# A nanobody against a DJ-1/PfpI domain-containing protein

The surface this nanobody covers is built from two helical stretches and their neighbouring loops, with charged side chains set among small and hydrophobic ones. It belongs to a DJ-1/PfpI domain-containing protein from Ustilaginaceae. All structures and binding effects described here come from prediction, not measurement.

Target sequence: MSEQNGKKLAVGIVLYDGVTQLDYIGPLTAFAPHFRTYLLHHTLDAVTTDIDAVMALPTATFDQVDQVDILMVPGAPNKHINRLLCDTRFLAQLRRLGSGAQYITSVCTGSLLLARAGLLDGFKATSHWSALEVLAAMGIETVKQRVVHDRNRITAGGVTAGIDFGLTLLEKLKGIDAAKLTQLMMEYDPAPPINAGSPEGAGEKLTAFARQSSKKDVDEGIRIVATPAPL

Starting nanobody: QVQLVESGGGLVQAGGSLRLSCAASGFTSNVNLMGWYRQAPGKQRELVAAINILGYAVYADFVEGRFTISRGNAKNTVYLQMNSLSVEDTAVYYCATTAPTPRGLREWYWGQGTQVTVSS

Modelled complex:
């Protein structure tokens, strides 16, 4: 494992309409001082995010980038994921970039897109806690951990787990001192004021309420992956 | 040899029940997603129900609570309990799963089908 002579490793972060902005901004904040980062989309037009007031600007198109060293796929609310599970052009770009990448990674429901592209077959993975059933429906061995490492596939749980993922990957590729300095400058020493950041901490009643609100889109995701392509 | 074998089809009167079974064999590991699909003459094959390896089940809208999919203890066997059958349920019912191929993307594997005929 080494850097190219005088070149930074390239991270390709995939953007799409409806992306969860914090899924990619967290790891991007850890990566930006150390790697060449691309925010990739089909065009350079701004894309919508999960926050109505926030747009994301791609820095390169898929066609402008032949290869990345690290592919990173952020997630989105399941309705947007479901659209992308059917988007063969988008999935073909994930396959292409993943096939050339040293590391293939995701945050949140982004692992569903990796799995749909065939990039997680035979690997353990995780997703957002509410979407693990869709990942399992694609034949992926699901692991309930904040960041799951299986060889060169690294998949993180929901949203803020992307920060943990970013620092872990930075440690692997740039060493512990770079990771410590980055963590210190981010002041990443969380002290959550409330203990509900997981189903276990939130308790059964609140978790069930939250599952019900996403149930329609989770069920639709499973129906999509359970339906063969039209003849 | 990868094989999916359906059983349990037959003739039943409207309002009646049938239980379909499917056994998958020849796969290198437990299959993860198994489903039931149906095809009536002149129509396209449509999803009836699917269940993942964790036991989470989804149904087509037309099922309307009448059918239940479940997995056997071995997890490579799937069942479809069909209650309150109507003539519109007449079709060939197929069991299917999807799995990655050694050289390609995921492929679908189908059984031979079992006929369900609902008489009025």
């Amino acid at each position: 494992m080494s850097e190219q002579n005088g070149k930074k490793l390239a991270v390709g972060i995939v953007l799409y309409d409806g992306v969860t902005q914090l899924d990619y901004i967290g790891p991007l904040t850890a990566f930006a001082p150390h790697f060449r980062t691309y925010l990739l989309h089909h065009t350079l037009d701004a894309v919508t995010t999960d926050i109505d007031a926030v747009m994301a600007l791609p820095t390169a198109t898929f066609d402008q980038v032949d290869q990345v060293d690290i592919l990173m796929v952020p997630g989105a609310p399941n309705k947007h994921i479901n659209r992308l599970l059917c988007d063969t052009r988008f999935l073909a770009q994930l396959r292409r970039l993943g096939s050339g990448a040293q590391y293939i990674t995701s945050v949140c429901t982004g692992s569903l897109l990796l799995a749909r592209a065939g990039l997680l077959d035979g690997f353990k993975a995780t997703s957002h806690w509410s979407a693990l059933e869709v990942l399992a429906a694609m034949g992926i061995e699901t692991v309930k951990q904040r960041v799951v490492h299986d060889r060169n596939r690294i998949t993180a749980g929901g949203v803020t787990a992307g920060i943990d993922f970013g620092l872990t990957l930075l440690e692997k590729l740039k060493g512990i001192d770079a990771a410590k300095l980055t963590q210190l400058m981010m002041e990443y020493d969380p002290a959550p004021p409330i203990n509900a950041g997981s189903p276990e901490g939130a308790g059964e009643k609140l978790t069930a309420f939250a599952r019900q609100s996403s149930k329609k889109d989770v069920d639709e995701g499973i129906r999509i992956v359970a339906t063969p392509a039209p003849l | 040899q990868v094989q999916l074998v359906e059983s349990g089809g037959g003739l039943v009167q409207a309002g009646g029940s049938l239980r379909l079974s499917c056994a998958a064999s020849g796969f290198t590991s437990n299959v993860n997603l198994m489903g039931w699909y149906r095809q009536a003459p002149g129509k396209q094959r449509e999803l009836v129900a699917a269940i993942n390896i964790l036991g989470y089940a989804v149904y087509a809208d037309f099922v309307e609570g009448r059918f239940t999919i479940s997995r056997g203890n071995a997890k490579n066997t799937v069942y479809l309990q069909m209650n309150s059958l109507s003539v519109e349920d007449t079709a060939v019912y197929y069991c299917a799963t999807t799995a990655p191929t050694p050289r390609g993307l995921r492929e679908w594997y189908w059984g031979q089908g079992t006929q369900v005929t609902v008489s009025s």

Numbering runs sequentially along each chain and follows no antibody scheme. Target residues are marked as such; all others belong to the binder.

## Where CDR2 and CDR3 meet the target

Is the variant with Tyr56Leu and Arg106Gly predicted to bind more strongly than the start? No, it appears to bind far more weakly. In the starting design, Tyr56 in CDR2 lies against target Glu133, Asp219 and Ile222 and hydrogen-bonds to that aspartate, while Arg106 in CDR3 forms a salt bridge with target Asp121. Neither new side chain can make those polar interactions, which may explain why the variant has no reliable placement. The start is kept.

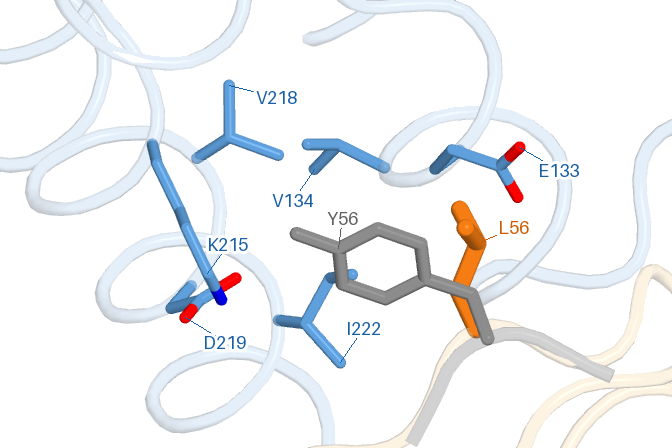
Tyr56Leu laid onto the starting pose, with the old side chain gray, the new one orange, and target residues including Glu133, Asp219 and Ile222 blue. Here and below, any dashes link polar atoms that lie close in one sampled model; a bond that most other predictions lack is treated as absent in the text.

What is the predicted consequence of Leu105Val for target engagement? Probably stronger engagement. Leu105 in CDR3 only grazes target Arg95 and Ala117, and the smaller valine makes no consistent contact, so the contacts do not explain the gain. This variant becomes the best design so far.

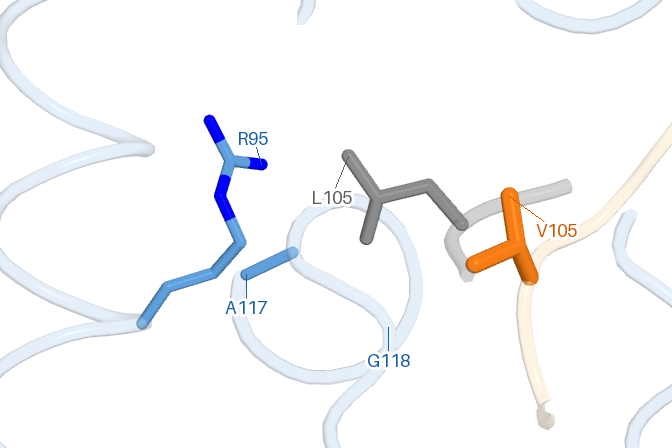
Leu105Val near target Arg95, Ala117 and Gly118.

Does Tyr59Arg make the modelled association less stable? Yes, it becomes less stable, and Tyr59 stays. Either residue at this CDR2 position hydrogen-bonds to target Arg223 through its own backbone, leaving the cause unclear.

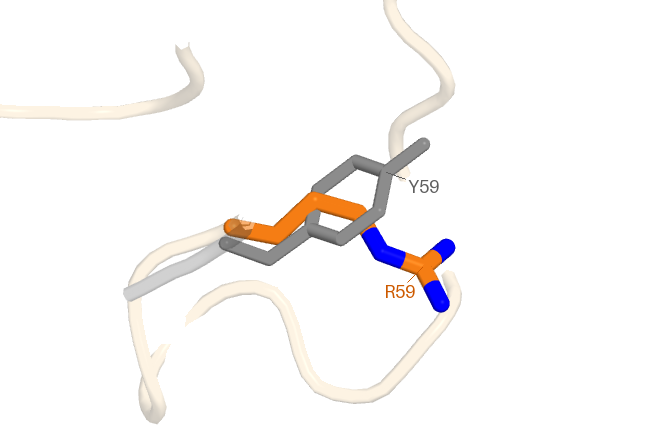
Tyr59Arg, with no target residue close enough to draw.

Are Leu33Asp and Tyr56Lys together predicted to strengthen binding? No, binding appears far weaker, and neither is kept. Leu33 in CDR1 rests on target Ala137 and Ala226, and Tyr56 hydrogen-bonds to target Asp219. The variant cannot be placed with confidence. Burying a carboxylate against alanines is plausibly costly, although this trial does not separate the substitutions.

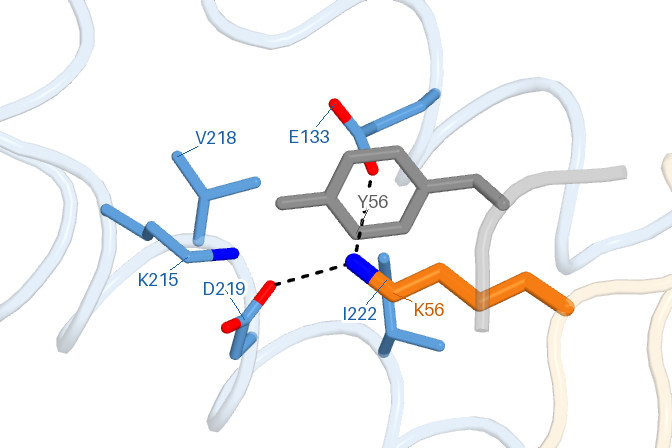
Tyr56Lys among target Glu133, Lys215, Asp219 and Ile222.

How are Val58Asp and Trp108Val expected to affect engagement? It is probably far weaker, so both are dropped. Val58 in CDR2 sits against target Asp219, Ile222 and Arg223, while Trp108 in CDR3 covers target Ala226 and Pro228. No dependable pose emerges for the variant. Aspartate may be repelled by target Asp219, and valine offers much less packing surface than tryptophan.

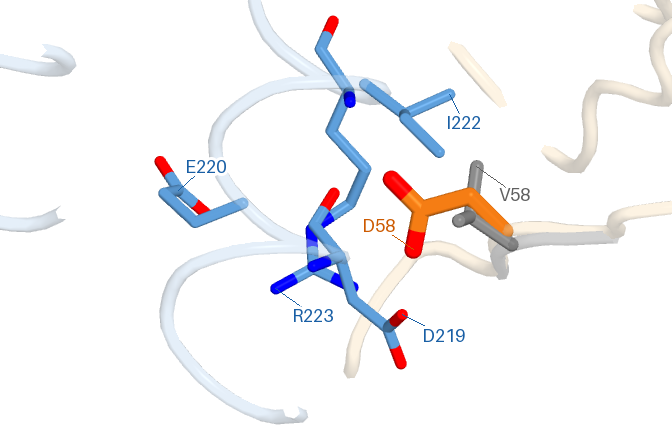
Val58Asp laid onto the earlier pose, beside target Asp219, Glu220, Ile222 and Arg223.

## The target's loops and the adjoining helices

Do Tyr59Asn and Pro100Ile make the computed association less stable? No, it becomes more stable, and both are carried forward. Asn59 retains the backbone hydrogen bond to target Arg223. In CDR3, Pro100 has no persistent contact in the preceding design, whereas isoleucine reaches target Asp121.

Elsewhere, Leu33 gains contact with target Ile222 and Tyr56 hydrogen-bonds to target Lys215, while Asn32 leaves target Gly139 and Asn52 loses its hydrogen bonds to target Glu133. The added packing may help, but neither substitution can be credited alone.

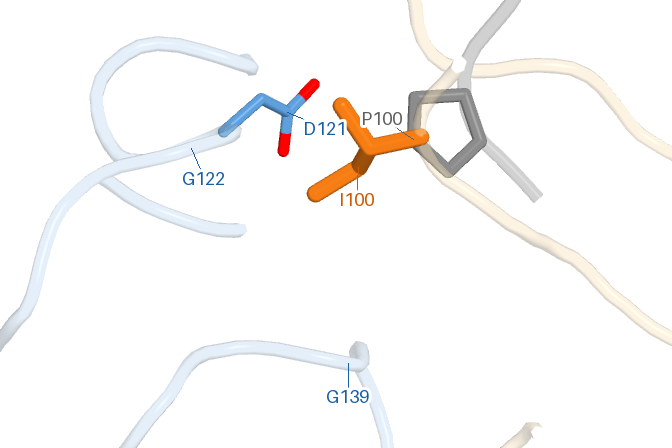
Pro100Ile near target Asp121, Gly122 and Gly139.

Is the variant with Ile100His and Arg106Leu predicted to bind more strongly? No, it appears to bind far more weakly and is set aside. Position 100 moves from target Asp121 to target Gly139. Leu106 touches target Met138, but lacks arginine's hydrogen bond to that residue's backbone and its salt bridge with target Asp121. Other contacts shift too, but losing the hold on this acidic loop is a likely cause.

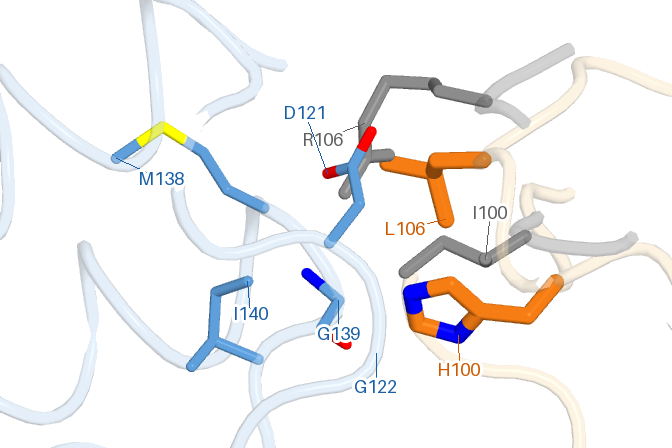
Arg106Leu and Ile100His near target Asp121, Met138 and Gly139.

What does the prediction give for Tyr56Arg? Probably stronger engagement, and Arg56 joins the best design so far. Tyrosine hydrogen-bonds to target Lys215 and Asp219 and touches target Ile222; arginine instead forms salt bridges with target Glu133 and Asp219. Pairing with these carboxylates seems to outweigh the nearby positive charge of target Lys215. The earlier lysine came with Leu33Asp, so it does not test charge alone.

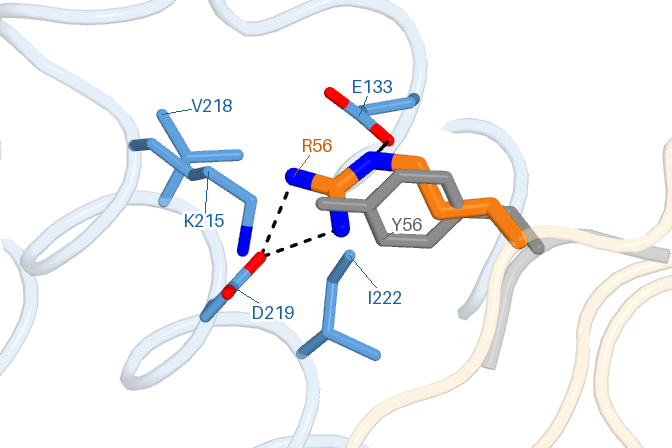
Tyr56Arg among target Glu133, Lys215, Asp219 and Ile222.

## CDR1 and the target's alanines

Do Asn32Tyr and Ile100Val destabilize the predicted association? Yes, greatly, and neither is retained. Asn32 in CDR1 lies against target Ala136 and Ala137, whereas tyrosine meets target Gly139. Val100 still touches target Asp121, but Leu33 loses target Ile222. The bulky ring may displace CDR1, though the shorter valine could also contribute.

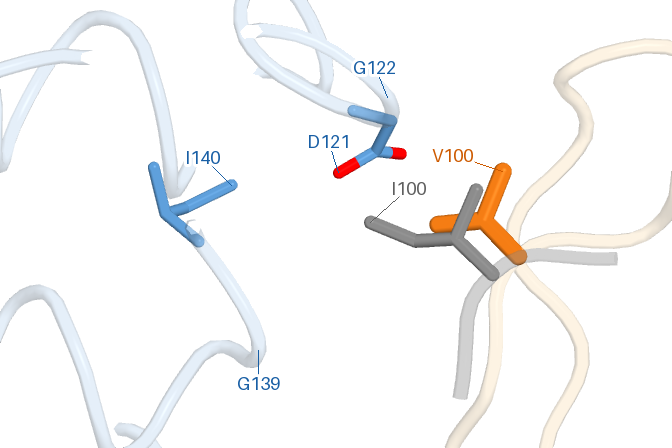
Ile100Val near target Asp121, Gly122, Gly139 and Ile140.

Is Leu33Ile predicted to tighten binding? No, binding appears weaker, so leucine stays. Leu33 spans target Ala137, Ile222 and Ala226, while isoleucine reaches only target Ala137. Trp110 gains contact with target Pro228, apparently without compensating. Both side chains are hydrophobic and equal in size, which suggests that their branching matters.

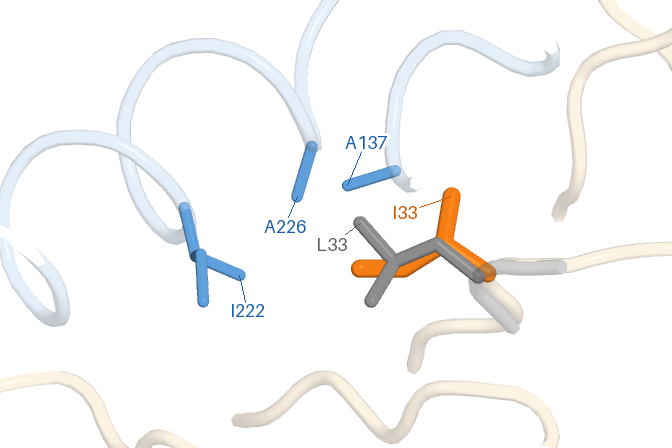
Leu33Ile with target Ala137, Ile222 and Ala226.

## CDR2 along the target's C-terminal helix

What are Arg56Phe and Asn59Asp expected to do to engagement? They probably weaken it greatly, and both are discarded. The variant has no trustworthy pose. Phenylalanine cannot reproduce Arg56's salt bridges with target Glu133 and Asp219. Asn59 binds target Arg223 through its backbone, which aspartate could also do, but the pair makes CDR2 more negative near acidic target residues, a plausible penalty.

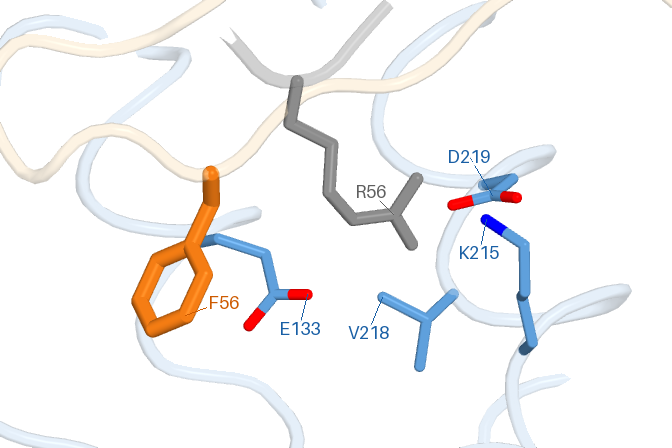
Arg56Phe near target Glu133, Lys215, Val218 and Asp219.

Do Asn32Met and Val58Arg make the modelled association less stable? Yes, far less stable, and the best design so far stands. Asn32 fits against target Ala136 and Ala137, and Val58 against target Asp219, Ile222 and Arg223. The variant's placement is uncertain, so crowding by the longer side chains and repulsion from target Arg223 remain only possibilities.

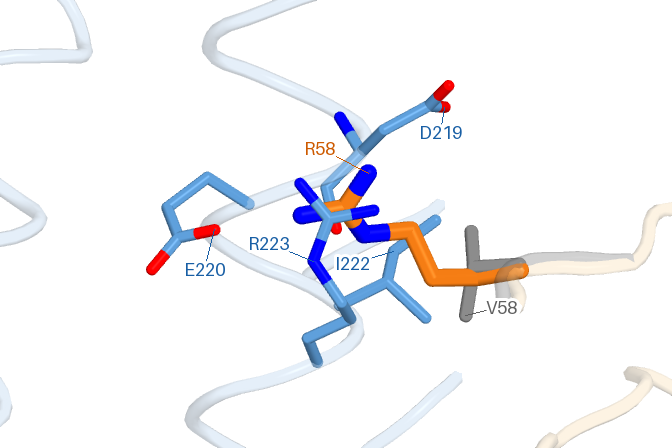
Val58Arg laid onto the earlier pose, beside target Asp219, Glu220, Ile222 and Arg223.

Is the variant with Val58Asp and Ile100Gln predicted to bind more strongly? No, it appears to bind far more weakly and is not kept. Polar groups replace the hydrocarbon that Val58 presents to target Ile222 and its neighbours, and that Ile100 presents to target Asp121. No convincing pose results. Both trials containing Val58Asp fare poorly, casting suspicion on it, although neither isolates it.

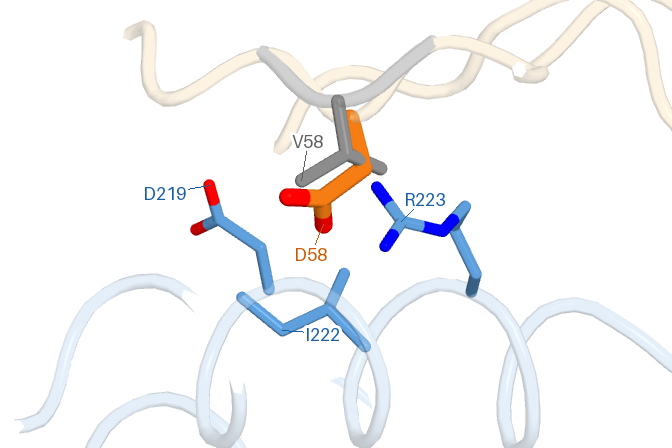
Val58Asp laid onto the earlier pose, beside target Asp219, Ile222 and Arg223.

What is the predicted consequence of Val58Ala? Probably weaker engagement, so valine remains. Alanine touches the same target residues, Asp219, Ile222 and Arg223, but presumably fills the space less fully. Nearby contacts rearrange: Leu33 exchanges target Ile222 for target Val225, and Asn52 and Leu54 meet target Glu133.

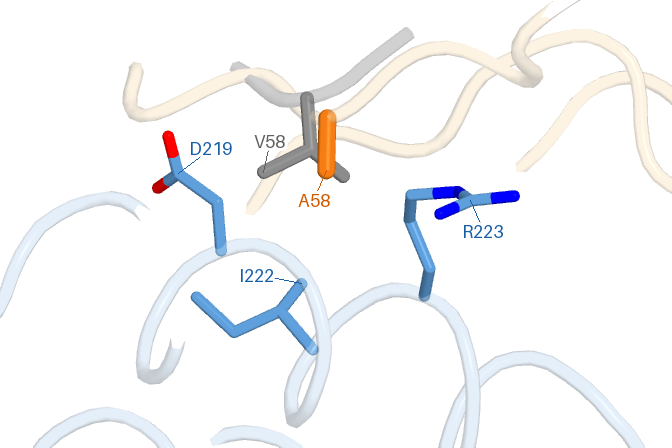
Val58Ala with target Asp219, Ile222 and Arg223.

## The whole interface

The best design overall carries Tyr56Arg, Tyr59Asn, Pro100Ile and Leu105Val. It is predicted to bind far better than the start, with a confidently modelled interface.

Final sequence: QVQLVESGGGLVQAGGSLRLSCAASGFTSNVNLMGWYRQAPGKQRELVAAINILGRAVNADFVEGRFTISRGNAKNTVYLQMNSLSVEDTAVYYCATTAITPRGVREWYWGQGTQVTVSS

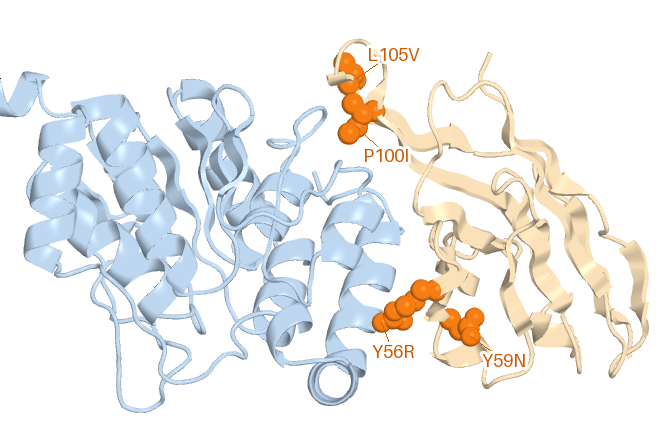
The final complex, with the target pale blue, the binder pale orange and the side chains that differ from the start as orange spheres.

The predictions favor a hydrophobic centre flanked by positive charges. Leu33 spans target Ala137, Ile222 and Ala226, Val58 fits against the C-terminal helix, and Trp108 spreads its ring over target Ala226 to Pro228. Framework Tyr37 and Leu47 also meet target Ala226, though neither is varied here. On the flanks, Arg56 pairs with target Glu133 and Asp219, and Arg106 with target Asp121.

Single substitutions support arginine over tyrosine at 56, leucine over isoleucine at 33, valine over alanine at 58 and, for unclear reasons, valine over leucine at 105. They argue against arginine at 59, while Asn59 and Ile100 are supported as a pair. With less certainty, because the substitutions come in pairs, the predictions favor keeping Asn32, Arg106 and Trp108 and avoiding charge at 33 or 58.